# Designing a minibinder against a histidine kinase domain

Our starting design is an 81-residue minibinder with three helices and a long run of glutamates at its C-terminus. We cannot yet say how it sits on its target, because the prediction does not settle on a reliable placement. That target is a signal transduction histidine kinase dimerisation/phosphoacceptor domain-containing protein from Holophagaceae, possibly just one domain of it.

Here is the target: MSPGSLRRIQARWRSRPGAQALAEARAEHHRTLRKLAHDLRNPLNSILLMAQLLEETAGSPDVARIAGRIQKQCLEMNGMVDKALESAPE

And here is the starting binder: SQEEEFAKIFSKFLKALYELRIAFKKAVDPEYGSKIFDSIENKLENIAKKNPQFAPLVKEYFEMVEEEEEEEEEEEEEEEE

Predicted complex (target, then binder):
């Protein structure tokens, strides 16, 4: 992956219309957030397993390092989901 | 707010999924894990249907995947010529 490609991906990610969609979604009911969290856990665990598998089979230290970072991100996201559900009183 | 926190989680998830996809293609047999990627991506489509407020994020993920695939096809065709 070239440095220029990474910068374009990051710039595209920052300028995405998702922030506008999220502002509109603030009027949405908290119940849908609980359902979203439930629907996210399975794909999160799948990514964690795949990153573990990639780290074990990678022939390159750079790939293994990326896989390790993704594993940490998945663990952090699981914790963030748990915390977000805790702050939903209903 | 909870919506903002879930937006951060979902954006982080999509970024991690894309990085993982790229890493698999570059470092490992492209067939390795392809069924799991397909399964996850099908779940993303269902999440977008159930949660329209996150549909733009899912659309952006698939657009990035398609652009990356188109770039690979162009490079392969150039090598054959």
């Amino acid at each position: 992956m070239s440095p220029g490609s990474l910068r374009r991906i990051q710039a595209r990610w920052r300028s995405r219309p998702g922030a506008q969609a999220l502002a509109e979604a603030r009027a949405e009911h908290h119940r849908t957030l609980r359902k979203l969290a439930h629907d996210l856990r399975n794909p999160l665990n799948s990514i964690l397993l795949m990153a573990q598998l990639l780290e074990e089979t990678a022939g390159s230290p750079d790939v293994a390092r990326i896989a390790g970072r993704i594993q940490k991100q998945c663990l952090e996201m699981n914790g963030m989901v748990d915390k977000a559900l805790e702050s939903a009183p209903e | 707010s909870q919506e903002e926190e879930f937006a951060k989680i979902f954006s982080k998830f999509l970024k991690a999924l894309y990085e993982l996809r790229i890493a698999f293609k570059k470092a490992v047999d492209p067939e390795y894990g392809s069924k799991i990627f397909d399964s996850i991506e099908n779940k993303l489509e269902n999440i977008a249907k159930k949660n329209p407020q996150f549909a733009p994020l899912v659309k952006e993920y698939f657009e990035m995947v398609e652009e990356e695939e188109e770039e690979e096809e162009e490079e392969e065709e150039e090598e054959e010529e």

All the structures and outcomes we discuss are computed, and none is measured at the bench. Mutations are always in the binder, and we compare each variant with the best design so far.

## P56I

We begin with P56I, in the third helix, and the score hardly moves. Isoleucine suits the middle of a helix better than proline does, but it finds no lasting contact with the target. We keep the starting design.

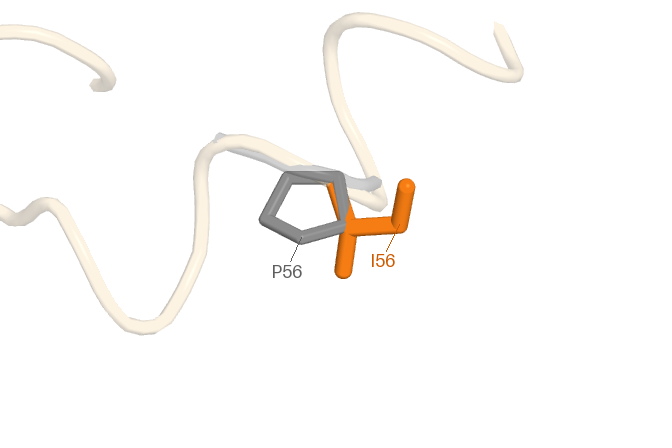
P56I, with the old binder laid onto the new pose and no target residue near enough to draw; close-ups show the old side chain in gray, the new one in orange and target residues in blue. The close-ups each come from a single predicted structure, whose polar contacts are dashed; the text follows the consensus of the predictions, so the two can differ.

## L17F/N51I/L57D

The predicted effect of L17F/N51I/L57D is negative. This variant enlarges a hydrophobic residue in the first helix, makes a loop residue nonpolar and puts a charge in the third helix. Aspartate in place of leucine could disturb the binder's own packing, but the pose stays uncertain and we cannot separate the three mutations.

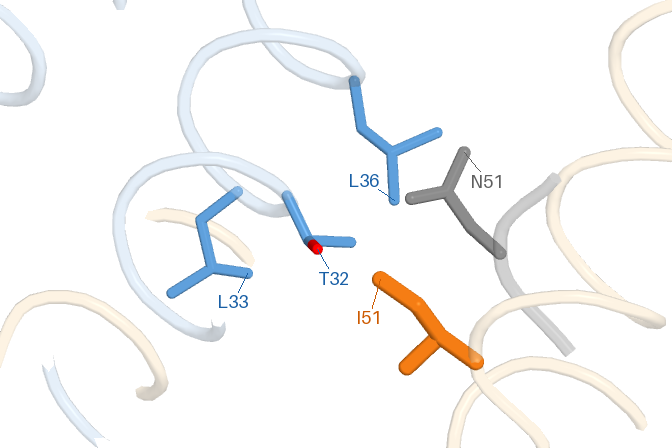
N51I, with target residues T32, L33 and L36.

## L20V/I22L/I47E

L20V/I22L/I47E also ranks lower than the start. Two hydrophobic side chains in the first helix change shape, and one in the second helix becomes acidic. Losing nonpolar surface may matter, though with no dependable pose before or after, there are no contacts to test that idea against.

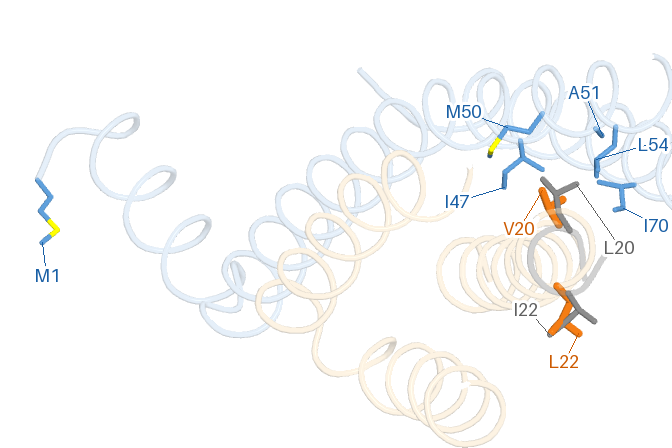
L20V and I22L, with target residues including I47, M50, A51, L54 and I70.

## G33A

With G33A, the ranking is essentially unchanged. Alanine adds a methyl group to the loop between the first two helices and restricts its backbone a little. The binder's placement remains unresolved.

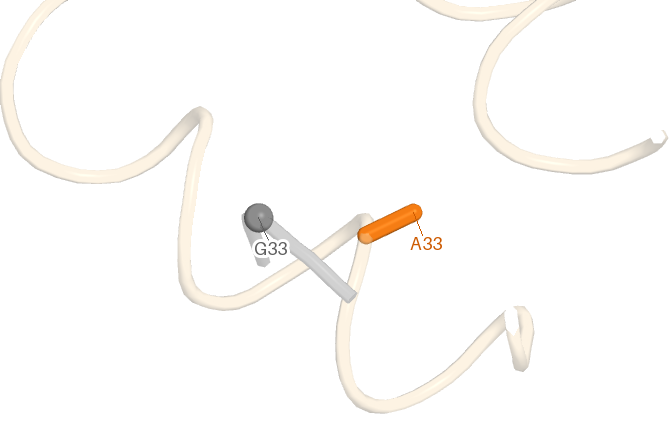
G33A, with the old binder laid onto the new pose and no target residue close enough to show.

## E5R/L17G/L57I

E5R/L17G/L57I is inferior by the score. It reverses a charge near the N-terminus, removes a side chain from the first helix and swaps leucine for its isomer in the third. Glycine tends to weaken helices, which is one possible cost, but again we have no trustworthy interface and cannot single out a mutation.

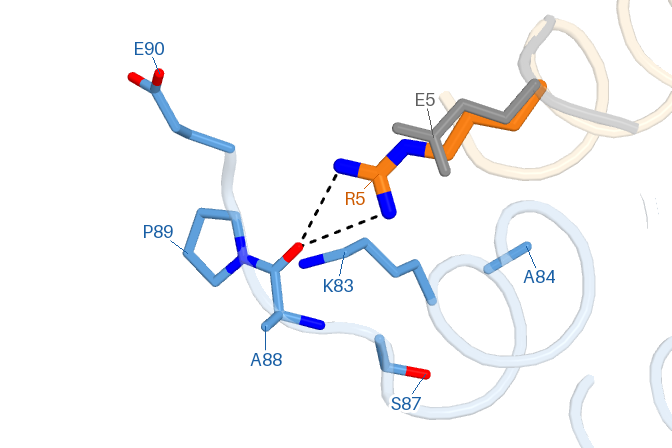
E5R, with target residues K83, A84 and S87 through E90.

## F24N

F24N leaves predicted affinity about where it was. Trading an aromatic ring for a small amide near the end of the first helix is a big chemical change. Yet neither design has a settled pose, so the tie says little about what this position could do in an interface.

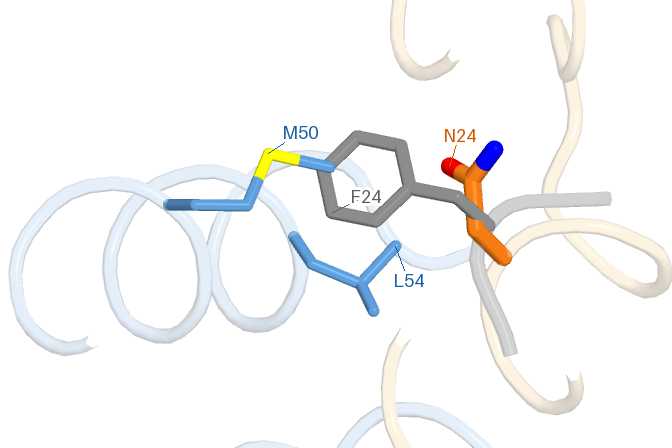
F24N, with target residues M50 and L54.

## L17Q

L17Q ranks level with the starting design. This time there is a contact to describe: the glutamine, in the middle of the first helix, lies against the target's I47. That brings no clear advantage, so the starting design remains our reference.

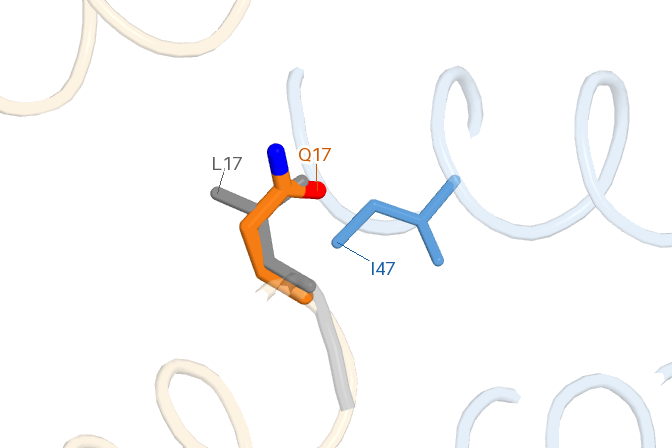
L17Q, with target residue I47.

## Q2P

Q2P gives a predicted gain. Where the glutamine had no reliable position relative to the target, the proline rests against the target's L33. Proline is well suited to the first turn of a helix, where its missing backbone NH costs little, and its nonpolar ring is a good partner for leucine. It plausibly steadies the start of the helix while supplying a hydrophobic contact.

We carry Q2P forward, and we now have a pose to reason from, with the binder's first helix lying along the target's helices.

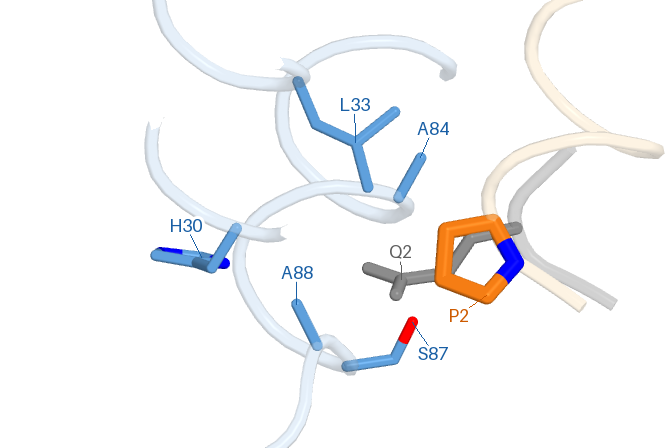
Q2P, with target residues H30, L33, A84, S87 and A88.

## E3S

Right next door, E3S makes predicted affinity decrease sharply. The binder's E3 lies against the target's H29 and can hydrogen bond to it. With serine there, the binder no longer has a clear placement. Serine probably cannot reach the histidine, and the mutation also removes a negative charge that helps stabilize the N-terminal end of a helix. We keep the glutamate.

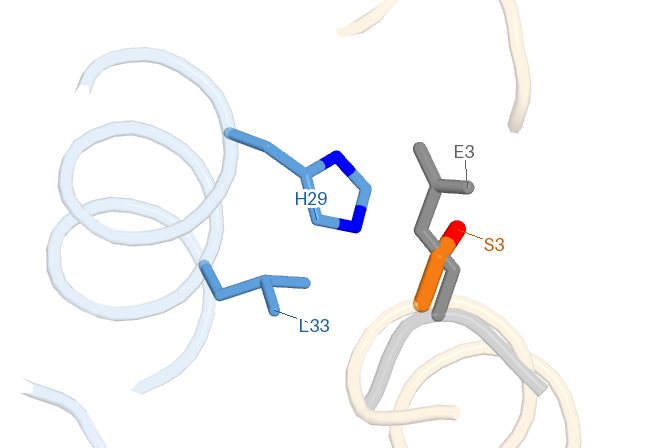
E3S, with target residues H29 and L33.

## A16M

A16M produces a large predicted loss. The alanine, midway along the first helix, only brushes the target's I70, Q73 and M77, and with methionine the pose becomes uncertain. Light contact can look like room to fill. The likelier reading here is that the helices approach closely and a long side chain gets in the way.

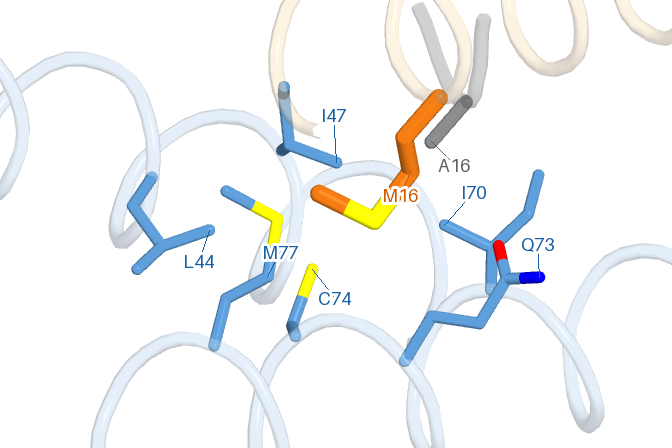
A16M, with target residues including I47, I70, Q73 and M77.

## I36M

I36M, in the second helix, is superior by the score. Both the old and the new side chain press against the target's M50, so a change of partner does not explain the gain. Methionine is longer, unbranched and more comfortable in a helix, and it may simply fit this nonpolar surface better. The best design so far is now Q2P/I36M.

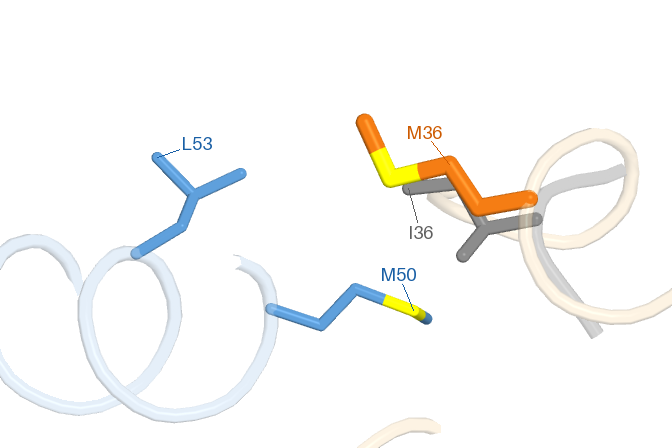
I36M, with target residues M50 and L53.

## G33F

The predicted effect of G33F is strongly negative. The loop glycine grazes the target's M50, whereas phenylalanine holds no consistent contact. Far away, the hydrogen bond between the binder's E3 and the target's H29 also disappears, which suggests that the ring shifts the whole binder. Alanine was neutral here, albeit before there was a pose, so bulk seems a likelier problem than the loss of glycine itself.

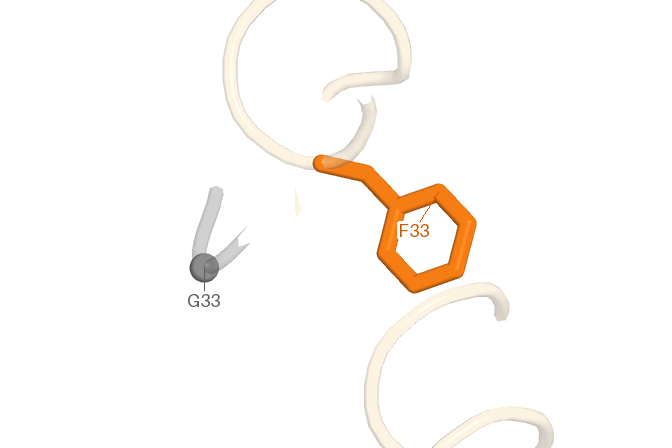
G33F, with the old binder laid onto the new pose and no target residue within drawing range.

## E5I

E5I makes no real difference to the ranking. In the first helix, the glutamate only skims the target's A84, and isoleucine packs against it more fully. A closer hydrophobic contact sounds useful, but this one may be too peripheral to count. We stay with E5.

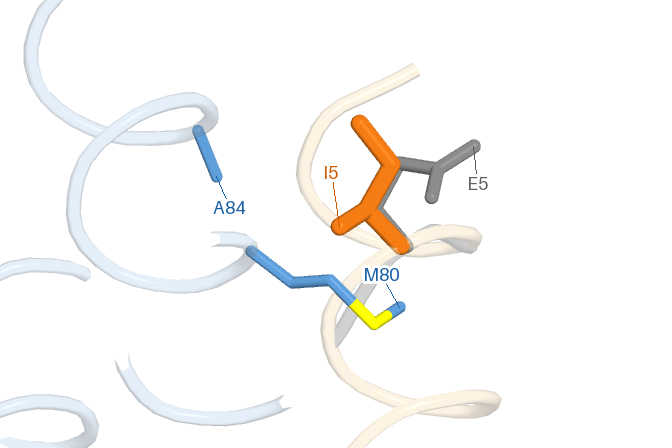
E5I, with target residues M80 and A84.

## L17A

For L17A, predicted affinity holds steady. Alanine still touches the target's I47, as leucine did, and new contacts appear elsewhere: the binder's I9 meets the target's L40, and the binder's F37 and I40 meet the target's I47. The neighbors may be compensating for the smaller side chain. Together with L17Q, this suggests that position 17 has some latitude, and we leave it as leucine.

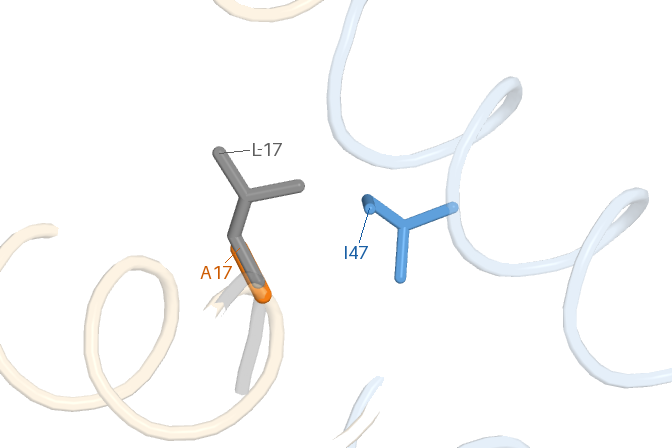
L17A, with target residue I47.

## F6L/Y32K/M36Q

F6L/Y32K/M36Q ranks far lower than the best design so far. In the first helix, the binder's F6 nestles among the target's L33, L36, A37, V81, A84 and L85, and leucine keeps only L33. In the loop, Y32 leans on the target's L53, while lysine finds no stable partner. In the second helix, glutamine only just reaches the target's M50, which methionine covered. The salt bridge from the binder's K50 to the target's D39 goes too.

All three mutations reduce hydrophobic packing, a reasonable explanation for the loss, although we cannot apportion it among them.

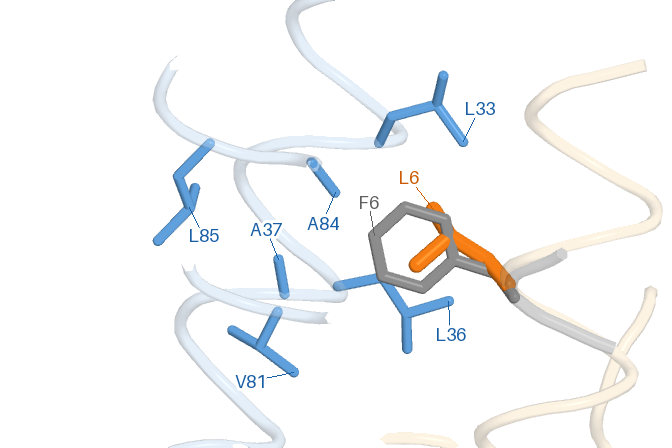
F6L, with target residues L33, L36, A37, V81, A84 and L85.

## F6Y/A16F/F24K

With F6Y/A16F/F24K, all in the first helix, we see a steep predicted loss. The pose is no longer dependable, and each mutation offers a possible reason. Tyrosine brings a hydroxyl into the nonpolar pocket that holds F6. Phenylalanine adds bulk at position 16, where methionine alone was costly. Lysine replaces a ring that lay on the target's M50 and L54. This variant cannot tell us which matters most.

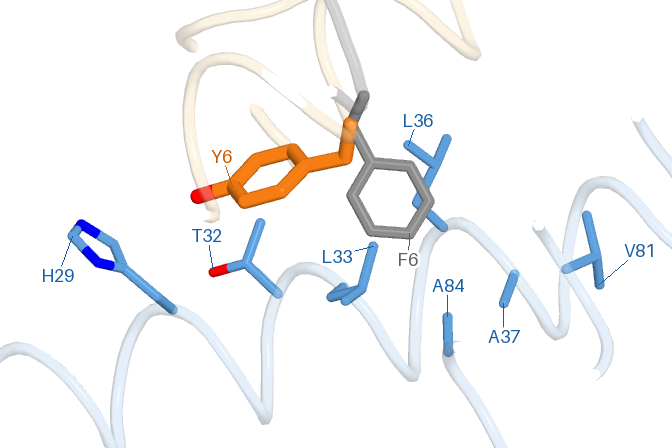
F6Y, with target residues including L33, L36, A37, V81 and A84.

## Y32H

Y32H is inferior by the score. The loop tyrosine rests on the target's L53, and histidine fails to maintain that contact, just as lysine did. Here the mutation stands alone, so we can attribute the loss to this position. A large, mostly nonpolar ring probably covers the leucine better than a smaller, more polar one. Y32 stays.

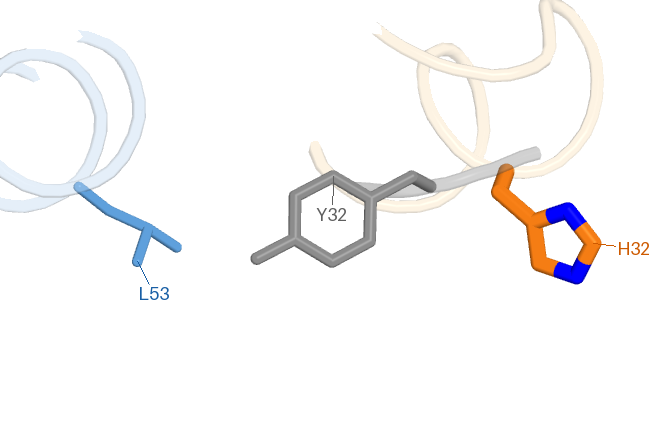
Y32H, with target residue L53.

## F13A/I40V/K50E

F13A/I40V/K50E makes predicted affinity increase substantially. In the first helix, the binder's F13 packed against the target's L40, P43, L44 and I47, while alanine only lightly touches the target's L44, I47 and M77. In the second helix, the binder's I40 lay on the target's S46, and valine now sits on the target's P43 and I47. Further along, the binder's K50 paired with the target's D39. Glutamate instead forms a salt bridge with the target's K35, at the price of lying near the like-charged D39.

The rest of the interface adjusts. The binder's F6 picks up the target's L40, its M36 reaches the target's L53, and its K43 meets the target's N42, while its L20 loses the target's I47. One interpretation is that two smaller side chains let the helices settle more snugly, with the new charge pairing supporting that fit. Since the mutations arrive together, the credit belongs to the set, and we keep all three.

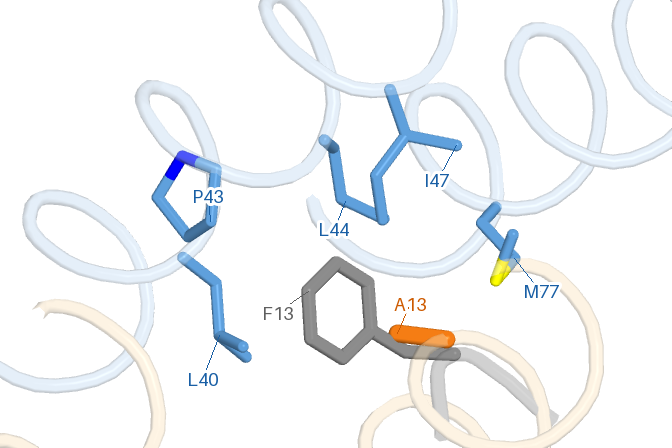
F13A, with target residues L40, P43, L44, I47 and M77.

## The resulting design

The best design overall is Q2P/F13A/I36M/I40V/K50E. It ranks far higher than the start, and its interface is predicted with confidence.

Its sequence is: SPEEEFAKIFSKALKALYELRIAFKKAVDPEYGSKMFDSVENKLENIAKENPQFAPLVKEYFEMVEEEEEEEEEEEEEEEE

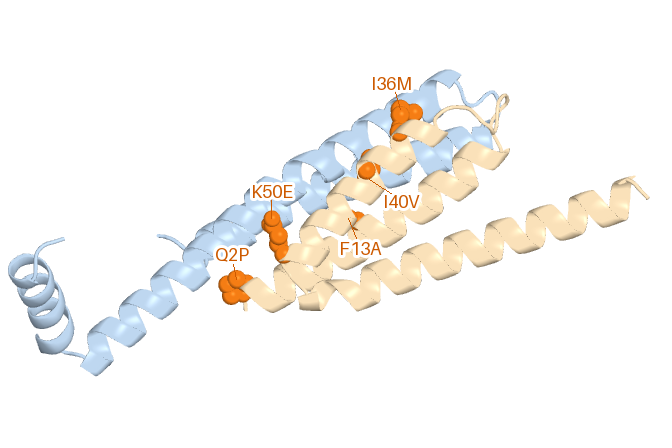
The whole final complex, with the target in pale blue, the binder in pale orange and the side chains that differ from the start as orange spheres.

## What this target wants from a binder

The predictions favor a pair of helices covering the target's long, mostly hydrophobic helical face. At one end, they favor proline at binder position 2, against the target's L33 and A88, and glutamate at 3, hydrogen bonded to the target's H29. The binder's F6 fills the pocket formed by the target's L33, L36, A37, L40, V81 and A84, and its I9 and F10 extend that packing toward the target's M77 and L40. Both replacements for F6 ranked much lower, though neither was tried alone.

At the other end, the target's M50, L53 and L54 call for nonpolar cover. The predictions favor tyrosine at binder position 32 and methionine at 36, supported in the model by the binder's L20, F24 and F37. In between, they favor small side chains: alanine at 16 and, as a set with glutamate at 50, alanine at 13 and valine at 40. Polar contacts border this core, with the binder's E19, K43 and E50 meeting the target's R69, N42 and K35, respectively.

The things to avoid are bulk at binder positions 16 and 33, shortening E3 to serine, and trading the hydrophobic contacts around Y32 for polar ones. Positions 5, 17 and 56 appear more forgiving, but offer no predicted gain from the single mutations tried. Overall, the predictions favor matching each side chain to the space available, with large rings where the target has a pocket or an exposed hydrophobic patch and small residues where the helices come close.